# Editing a nanobody against a PqqD family protein

The target was a PqqD family protein from candidate phyla bacteria: MGGLAVGRLSLDTRVSQNPEVVSREVEGEFVLLDLESATYFGLNQVGSRVWTLVSELGSLRKVCEAMEREYAVPREQLERDVLSLARELRDKGLLVVARDGP

The starting design was a nanobody: QVQLAESGGGLVQPGGSLRLSCSASGGSFSFFDMGWYRQAPGKQRELVASIRAIKGGRTNYADSVKGRFTISRDNVEKRVYLEMNNLKPEDTAVYYCNARGFIDSYWGQGTQVTVSS

Predicted complex (target, then binder):
Amino acid sequence: MGGLAVGRLSLDTRVSQNPEVVSREVEGEFVLLDLESATYFGLNQVGSRVWTLVSELGSLRKVCEAMEREYAVPREQLERDVLSLARELRDKGLLVVARDGP
Amino acid sequence: QVQLAESGGGLVQPGGSLRLSCSASGGSFSFFDMGWYRQAPGKQRELVASIRAIKGGRTNYADSVKGRFTISRDNVEKRVYLEMNNLKPEDTAVYYCNARGFIDSYWGQGTQVTVSS
């Protein structure tokens, strides 16, 4: 039931933070609270940066462009790693796929 | 799944040097904050050095090792290193590689460093 949307993200997938997640940043790292499950998640610095950039940019491709300037990692590997993080956040319910259409 | 393997430990005389290496497999190494911890018998595990994934490689060191130990990383080879100089008996411990991934943390099995005459 809906497995295709769950199983695939690409750099052209638009994403947003789950609005039911409350976040607080402490010294560059976010603690996230999923209000529905009352579950806390702590992100490392990189995960926290991606969390912020998703909110600002909405596009994983643009997130990769921004992170390439900040992290010493080859672009192809950066793209794989950002997609991996995005899938992990979505699987935990922290990130949602955003749609353009009505 | 992330796996970490340390190497380079051993027996060394006071004043000597060792270079520890940690190889990583699995996961997104380039985005991990990496660190070295140590635990001496009867003591709690303590941070020795850390290096962030961010460009410029911000590092942090325990006061007891500043100026003697250097952490570095190689994102292409997926390795992190700890160069230890001017070793002292109080540096004797099991040294652990740590990777702080996006949400989870991963540990190696440890490598013994013994500084003794």
């Amino acid at each position: 039931m809906g497995g295709l949307a769950v199983g695939r993200l690409s750099l052209d997938t638009r994403v947003s933070q789950n609005p039911e997640v409350v976040s607080r940043e402490v010294e560059g790292e976010f603690v996230l609270l999923d209000l529905e499950s009352a579950t806390y998640f702590g992100l490392n610095q990189v995960g926290s940066r991606v969390w912020t950039l998703v909110s600002e940019l909405g596009s994983l491709r643009k997130v990769c462009e921004a992170m390439e300037r900040e992290y010493a990692v080859p672009r192809e590997q950066l793209e794989r790693d950002v997609l991996s993080l995005a899938r992990e956040l979505r699987d935990k319910g922290l990130l949602v796929v955003a749609r353009d259409g009505p | 799944q992330v796996q970490l393997a340390e190497s380079g430990g051993g027996l060394v005389q006071p004043g000597g040097s060792l270079r520890l290496s940690c190889s990583a497999s699995g996961g997104s190494f380039s985005f991990f904050d990496m660190g070295w911890y140590r635990q001496a018998p009867g003591k709690q595990r303590e941070l020795v050095a850390s290096i962030r994934a961010i460009k410029g490689g911000r590092t942090n060191y325990a006061d007891s090792v500043k100026g003697r130990f250097t952490i570095s990383r190689d994102n292409v080879e997926k390795r992190v290193y700890l160069e230890m100089n001017n070793l002292k008996p109080e540096d004797t411990a099991v040294y652990y590689c740590n990777a702080r991934g996006f949400i989870d943390s991963y540990w190696g099995q440890g490598t013994q460093v013994t500084v003794s005459s």

Every structure and outcome here came from computer prediction, with no laboratory measurement. Numbering runs sequentially along each chain and follows no antibody scheme.

At the start, the binder's CDR1 lay against the target's helices, with Phe31 among target Val46, Met67, Leu78, Asp81 and Val82. CDR2 reached target Gln45, Glu70 and Tyr71. In CDR3, Arg100 formed a salt bridge with target Glu29, while Phe102 and Ile103 covered a patch including target Leu43, Leu85 and Leu89. Each variant was made from the parent, meaning the best design so far.

1. Lys55Asp reversed the charge of a CDR2 residue that touched target Glu70 and Tyr71, sharing a backbone hydrogen bond with the former. The variant was predicted to bind more strongly than the parent and replaced it. Asp55 only grazed target Gln45, while binder Phe102 gained contacts with target Gly47 and Asp81, so the benefit may have come from a shifted fit.

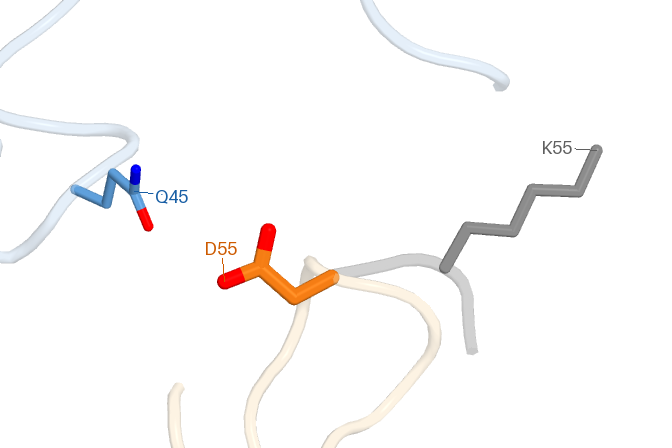
Lys55Asp near target Gln45, with the old binder overlaid on the new pose, the old side chain gray, the new one orange and the target blue. In every panel, a dashed line is a polar contact in that particular model; some don't hold up in repeat predictions, and the text doesn't count them.

2. Ser28Asn/Phe102Asn changed a CDR1 serine hydrogen-bonded to target Asp81 and a CDR3 ring lying against target Val46, Gly47, Asp81 and Leu85. Modelled binding got much better, and both edits were kept. Asn28 touched target Asp81, Ser84 and Leu85 and hydrogen-bonded to Ser84, while Asn102 bonded to the backbone of target Asn44. Compact amides probably suited these partly polar sites, though neither edit could be credited alone.

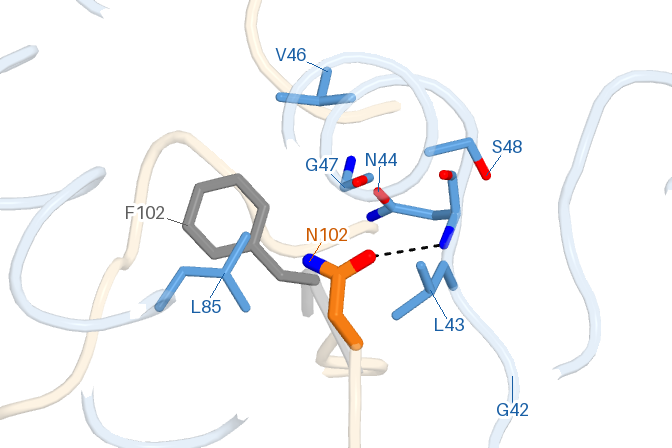
Phe102Asn among target Leu43, Asn44, Val46 and Leu85.

3. Ile54Phe/Asn102Met replaced a CDR2 residue touching target Val46, Tyr71 and Val73, along with the asparagine bonded to target Asn44. Computed binding came out weaker than the parent's. Phe54 missed target Val73, Met102 sat much as the original phenylalanine had, and binder Asn28 lost target Ser84 and Leu85. Added bulk at either site may have displaced CDR1.

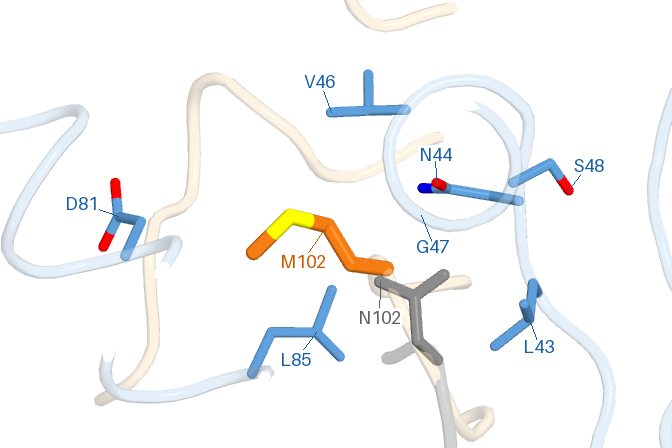
Asn102Met among target Asn44, Val46, Asp81 and Leu85.

4. Ser30His/Asn102His altered residues hydrogen-bonded to target Asp81 and Asn44, respectively. The prediction suggested much poorer binding. In CDR1, His30 bonded to target Gln77 instead, while His102 rested on target Val46 and Leu85. Binder Asn28 again lost target Ser84, hinting that one or both rings disturbed the fit along that helix.

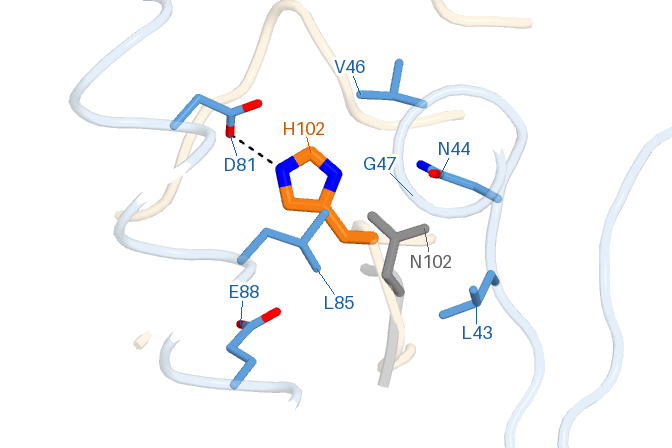
Asn102His among target Asn44, Val46 and Leu85.

5. Asn28Trp enlarged the residue that lay along target Asp81, Ser84 and Leu85. Compared with the parent, this was predicted to be a far weaker binder. Trp28 kept those neighbours and added target Glu88, but made no hydrogen bond to Ser84. More surface apparently could not replace a well-placed polar group.

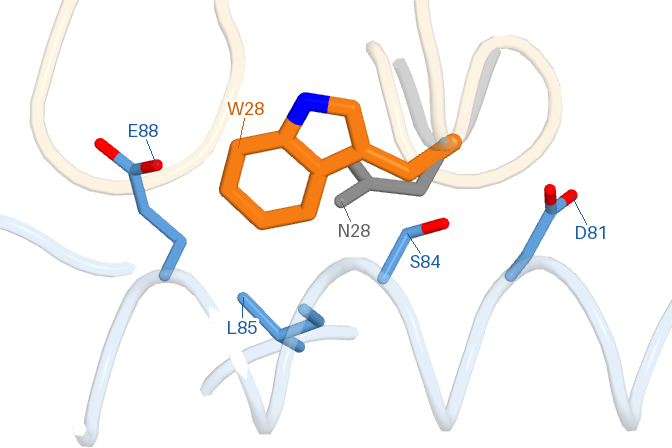
Asn28Trp beside target Asp81, Ser84, Leu85 and Glu88.

6. Phe31Trp widened the CDR1 ring seated in a largely hydrophobic pocket, lined by target residues including Val46, Met67, Leu78, Val82 and Leu85. With this edit, the complex was expected to be much less stable. Trp31 kept most of its partners, but both it and binder Asn28 lost target Leu85. The larger ring probably could not sit there without moving the loop.

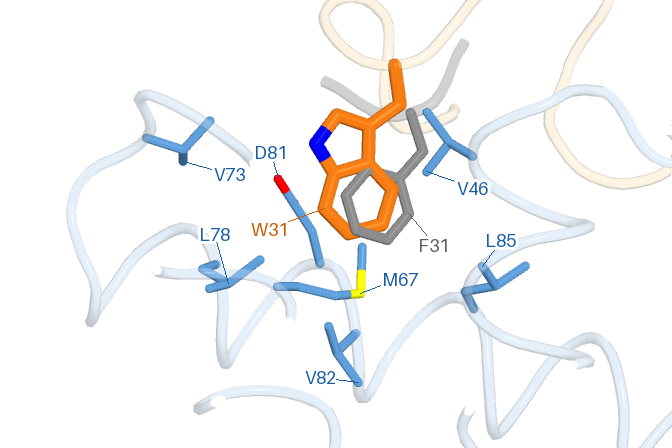
Phe31Trp among target Val46, Met67, Leu78 and Val82.

7. Ile54Asn put a polar side chain where isoleucine touched target Val46, Tyr71 and Val73. The variant was predicted to show stronger binding and became the parent. Asn54 made only glancing contact, but binder framework residue Val76 met target Pro74. Binder Asp33 moved away from the like-charged target Glu29, which also lost its salt bridge to binder Arg100. The gain plausibly reflected this wider rearrangement.

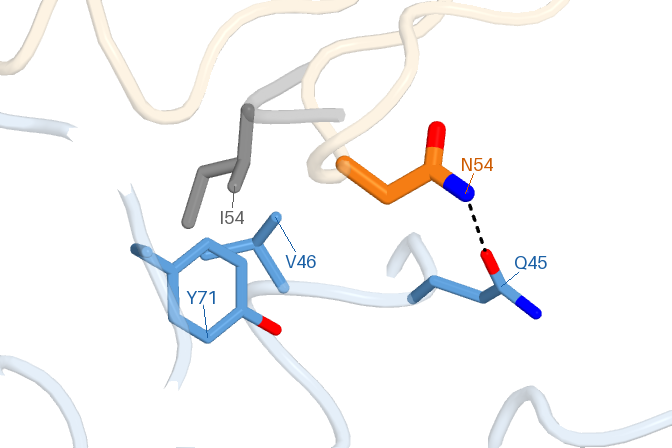
Ile54Asn near target Gln45, Val46 and Tyr71, with the old binder overlaid on the new pose.

8. Ile103Leu moved the branch point of a CDR3 side chain resting on target Phe41, Glu88 and Lys92. Predicted binding got worse. Leu103 kept the first two partners and exchanged target Lys92 for Leu89. Since both side chains are hydrophobic and equal in size, shape was the likely cause.

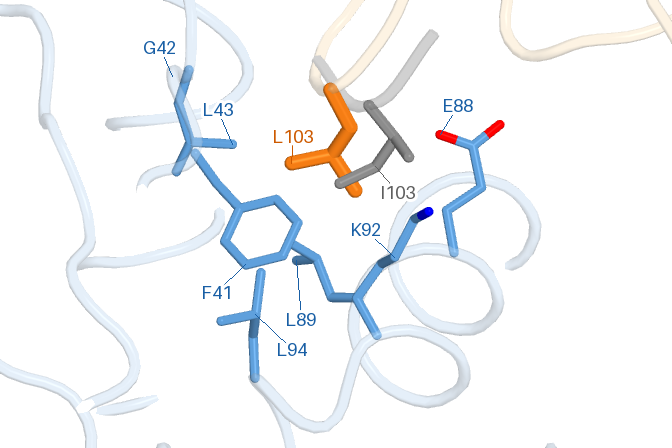
Ile103Leu among target Phe41, Glu88, Leu89 and Lys92.

9. Ser30Ala/Phe31Tyr removed the hydroxyl bonded to target Asp81 and added one to the ring in the hydrophobic pocket. Computed binding came out far weaker than the parent's. The variant could not be placed reliably, so its contacts were unknown. Losing a hydrogen bond or burying a hydroxyl could each be costly, but both explanations remained conjecture.

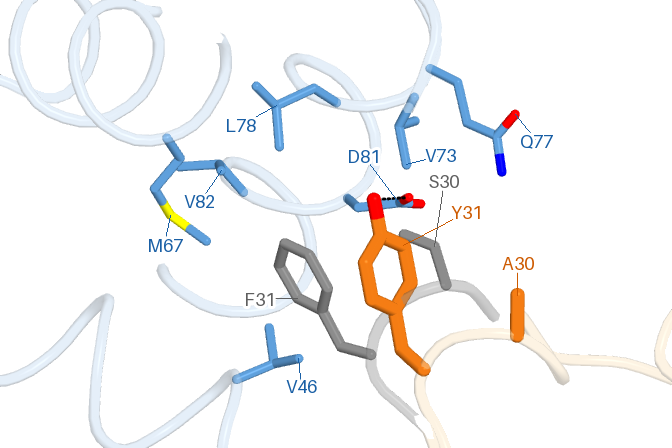
Ser30Ala/Phe31Tyr with target Val46, Met67, Leu78 and Asp81.

10. Ala53Pro changed a CDR2 residue that only brushed target Asn44 and Val46. Modelling suggested much poorer binding. Pro53 settled against target Val46, which did not explain the loss. Proline restricts the backbone and lacks an amide hydrogen, so it may have strained the loop.

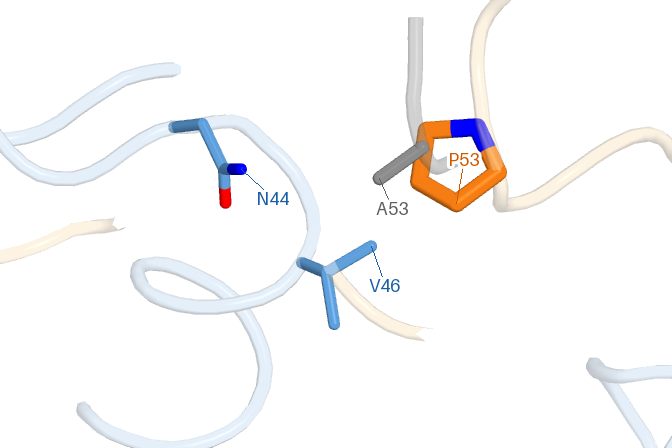
Ala53Pro beside target Asn44 and Val46.

11. Asp33Asn neutralized a CDR1 residue that touched and hydrogen-bonded to target Asn44. The result was a much weaker predicted binder than the parent. Asn33 bonded to target Gln45 instead, and target Glu29 switched its salt bridge from binder Arg52 to Arg100. The carboxylate seemed to help organize this polar network.

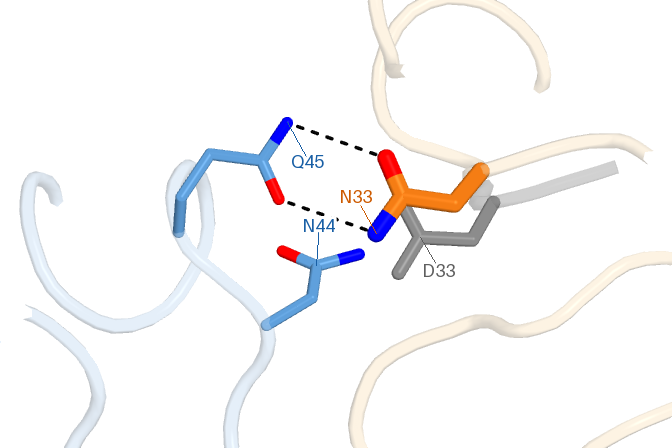
Asp33Asn beside target Asn44 and Gln45.

12. Arg52Thr/Asn102Phe removed the CDR2 arginine paired with target Glu29 and the amide bonded to target Asn44. The resulting complex was expected to be far less stable. Thr52 scarcely reached target Gln45, Phe102 returned to target Val46, Gly47 and Leu85, and binder Asn28 slipped off target Ser84 and Leu85. Either the lost charge or the restored ring could have been responsible.

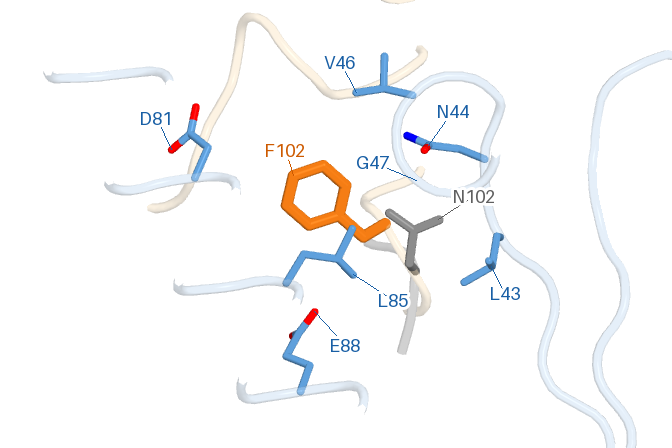
Asn102Phe among target Asn44, Val46, Gly47 and Leu85.

13. Tyr106Val shrank a CDR3 residue in light contact with target Glu88. The variant was predicted to bind much more weakly than the parent. Val106 had no consistent target contact, binder Val76 left target Pro74, and binder Asp33 approached target Glu29. The tyrosine may have acted indirectly, by supporting the loop.

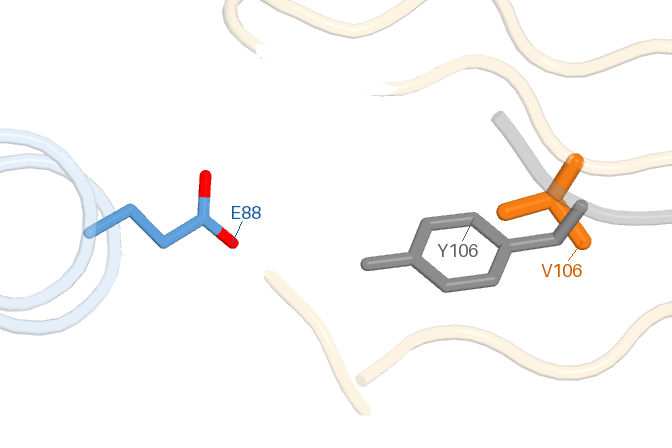
Tyr106Val near target Glu88.

14. Ser30Asp placed a charge where serine bonded to target Asp81 through both backbone and side chain. Modelled binding got much worse. Asp30 bonded to target Gln77 instead but remained close to the acidic Asp81. Replacing a hydrogen-bond donor with a like charge probably turned attraction into repulsion.

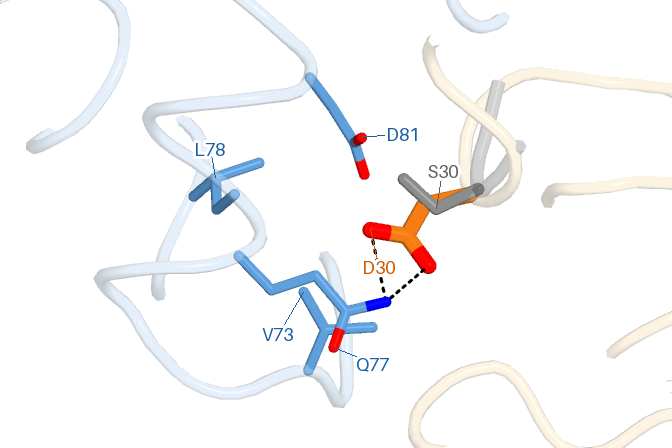
Ser30Asp beside target Gln77 and Asp81.

15. Asn28His replaced the amide hydrogen-bonded to target Ser84 with a small polar ring. Predicted binding came out weaker than the parent's. His28 touched target Asp81 and Leu85 but lost Ser84. As with tryptophan, the missing hydrogen bond was a likely cause.

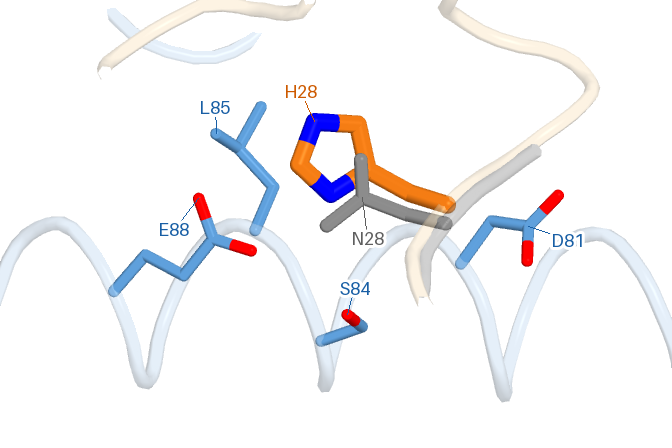
Asn28His beside target Asp81, Ser84 and Leu85.

16. Gly27Val/Asn54Thr changed a CDR1 glycine skimming target Asp81 and Ser84, and an asparagine skimming target Gln45, Val46 and Tyr71. The calculation suggested far poorer binding. Val27 met target Ser84, and Thr54 bonded to target Gln45 while touching Val46 and Tyr71. However, binder Ser30 lost its backbone bond to target Asp81, so the new contacts may have displaced more useful ones.

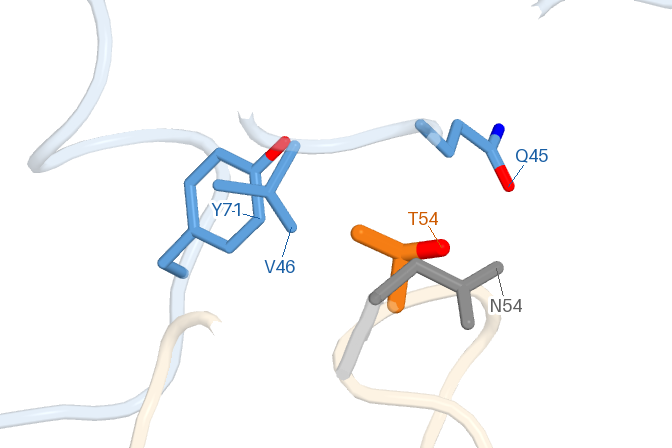
Asn54Thr beside target Gln45, Val46 and Tyr71.

17. Gly27Val alone added a side chain at the glycine near target Asp81 and Ser84. This variant was computed to be a much weaker binder than the parent. Val27 again met target Ser84, while binder Ser30 lost the same bond and binder Asn28 lost target Leu85. Valine thus sufficed for a large loss, perhaps because the loop needed glycine's small size or flexibility. The effect of Thr54 remained unresolved.

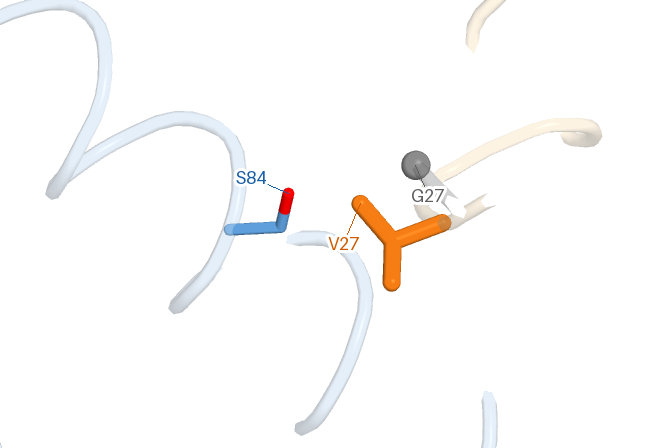
Gly27Val beside target Ser84.

18. Phe29Asn replaced a CDR1 ring that hardly reached target Asp81. With this edit, the complex was expected to be much less stable. Asn29 remained peripheral, but binder Asn28 lost its bond to target Ser84 and binder Phe31 lost target Leu85. The phenylalanine probably braced the loop from within.

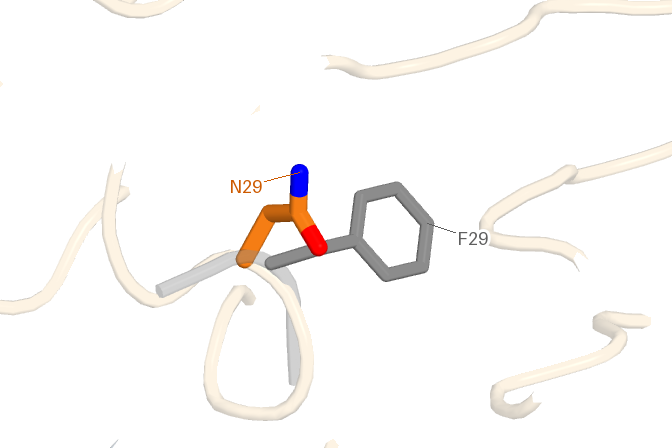
Phe29Asn, with no target residue close enough to draw.

The best design overall was variant 7, carrying Ser28Asn/Ile54Asn/Lys55Asp/Phe102Asn. It was predicted to bind far better than the start, with a confidently modelled interface.

Its sequence was: QVQLAESGGGLVQPGGSLRLSCSASGGNFSFFDMGWYRQAPGKQRELVASIRANDGGRTNYADSVKGRFTISRDNVEKRVYLEMNNLKPEDTAVYYCNARGNIDSYWGQGTQVTVSS

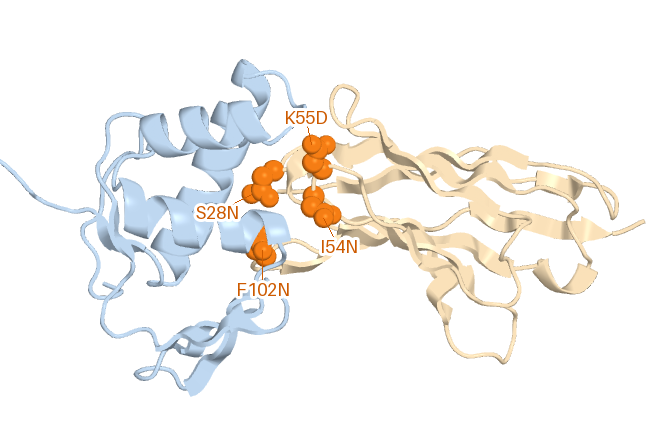
The whole final complex, with the target pale blue, the binder pale orange and the side chains that differ from the start as orange spheres.

Against this target, the predictions favored a closely fitted CDR1: phenylalanine at binder position 31 for the hydrophobic pocket, with Asn28 and Ser30 as compact hydrogen-bond partners for target Ser84 and Asp81. They also favored binder Asp33 and Asn102 around target Asn44, and binder Arg52 opposite target Glu29, although positions 52 and 102 were never edited alone. Isoleucine was preferred to leucine at binder position 103, against target Phe41, Glu88 and Lys92, while positions 54 and 55 did well with short polar residues making little contact.

The predictions disfavored rings at binder position 28, a larger ring at 31, a negative charge at 30, loss of the charge at 33 and proline at 53. They also favored keeping binder Gly27, Phe29 and Tyr106, which hardly met the target but probably helped position the residues that did.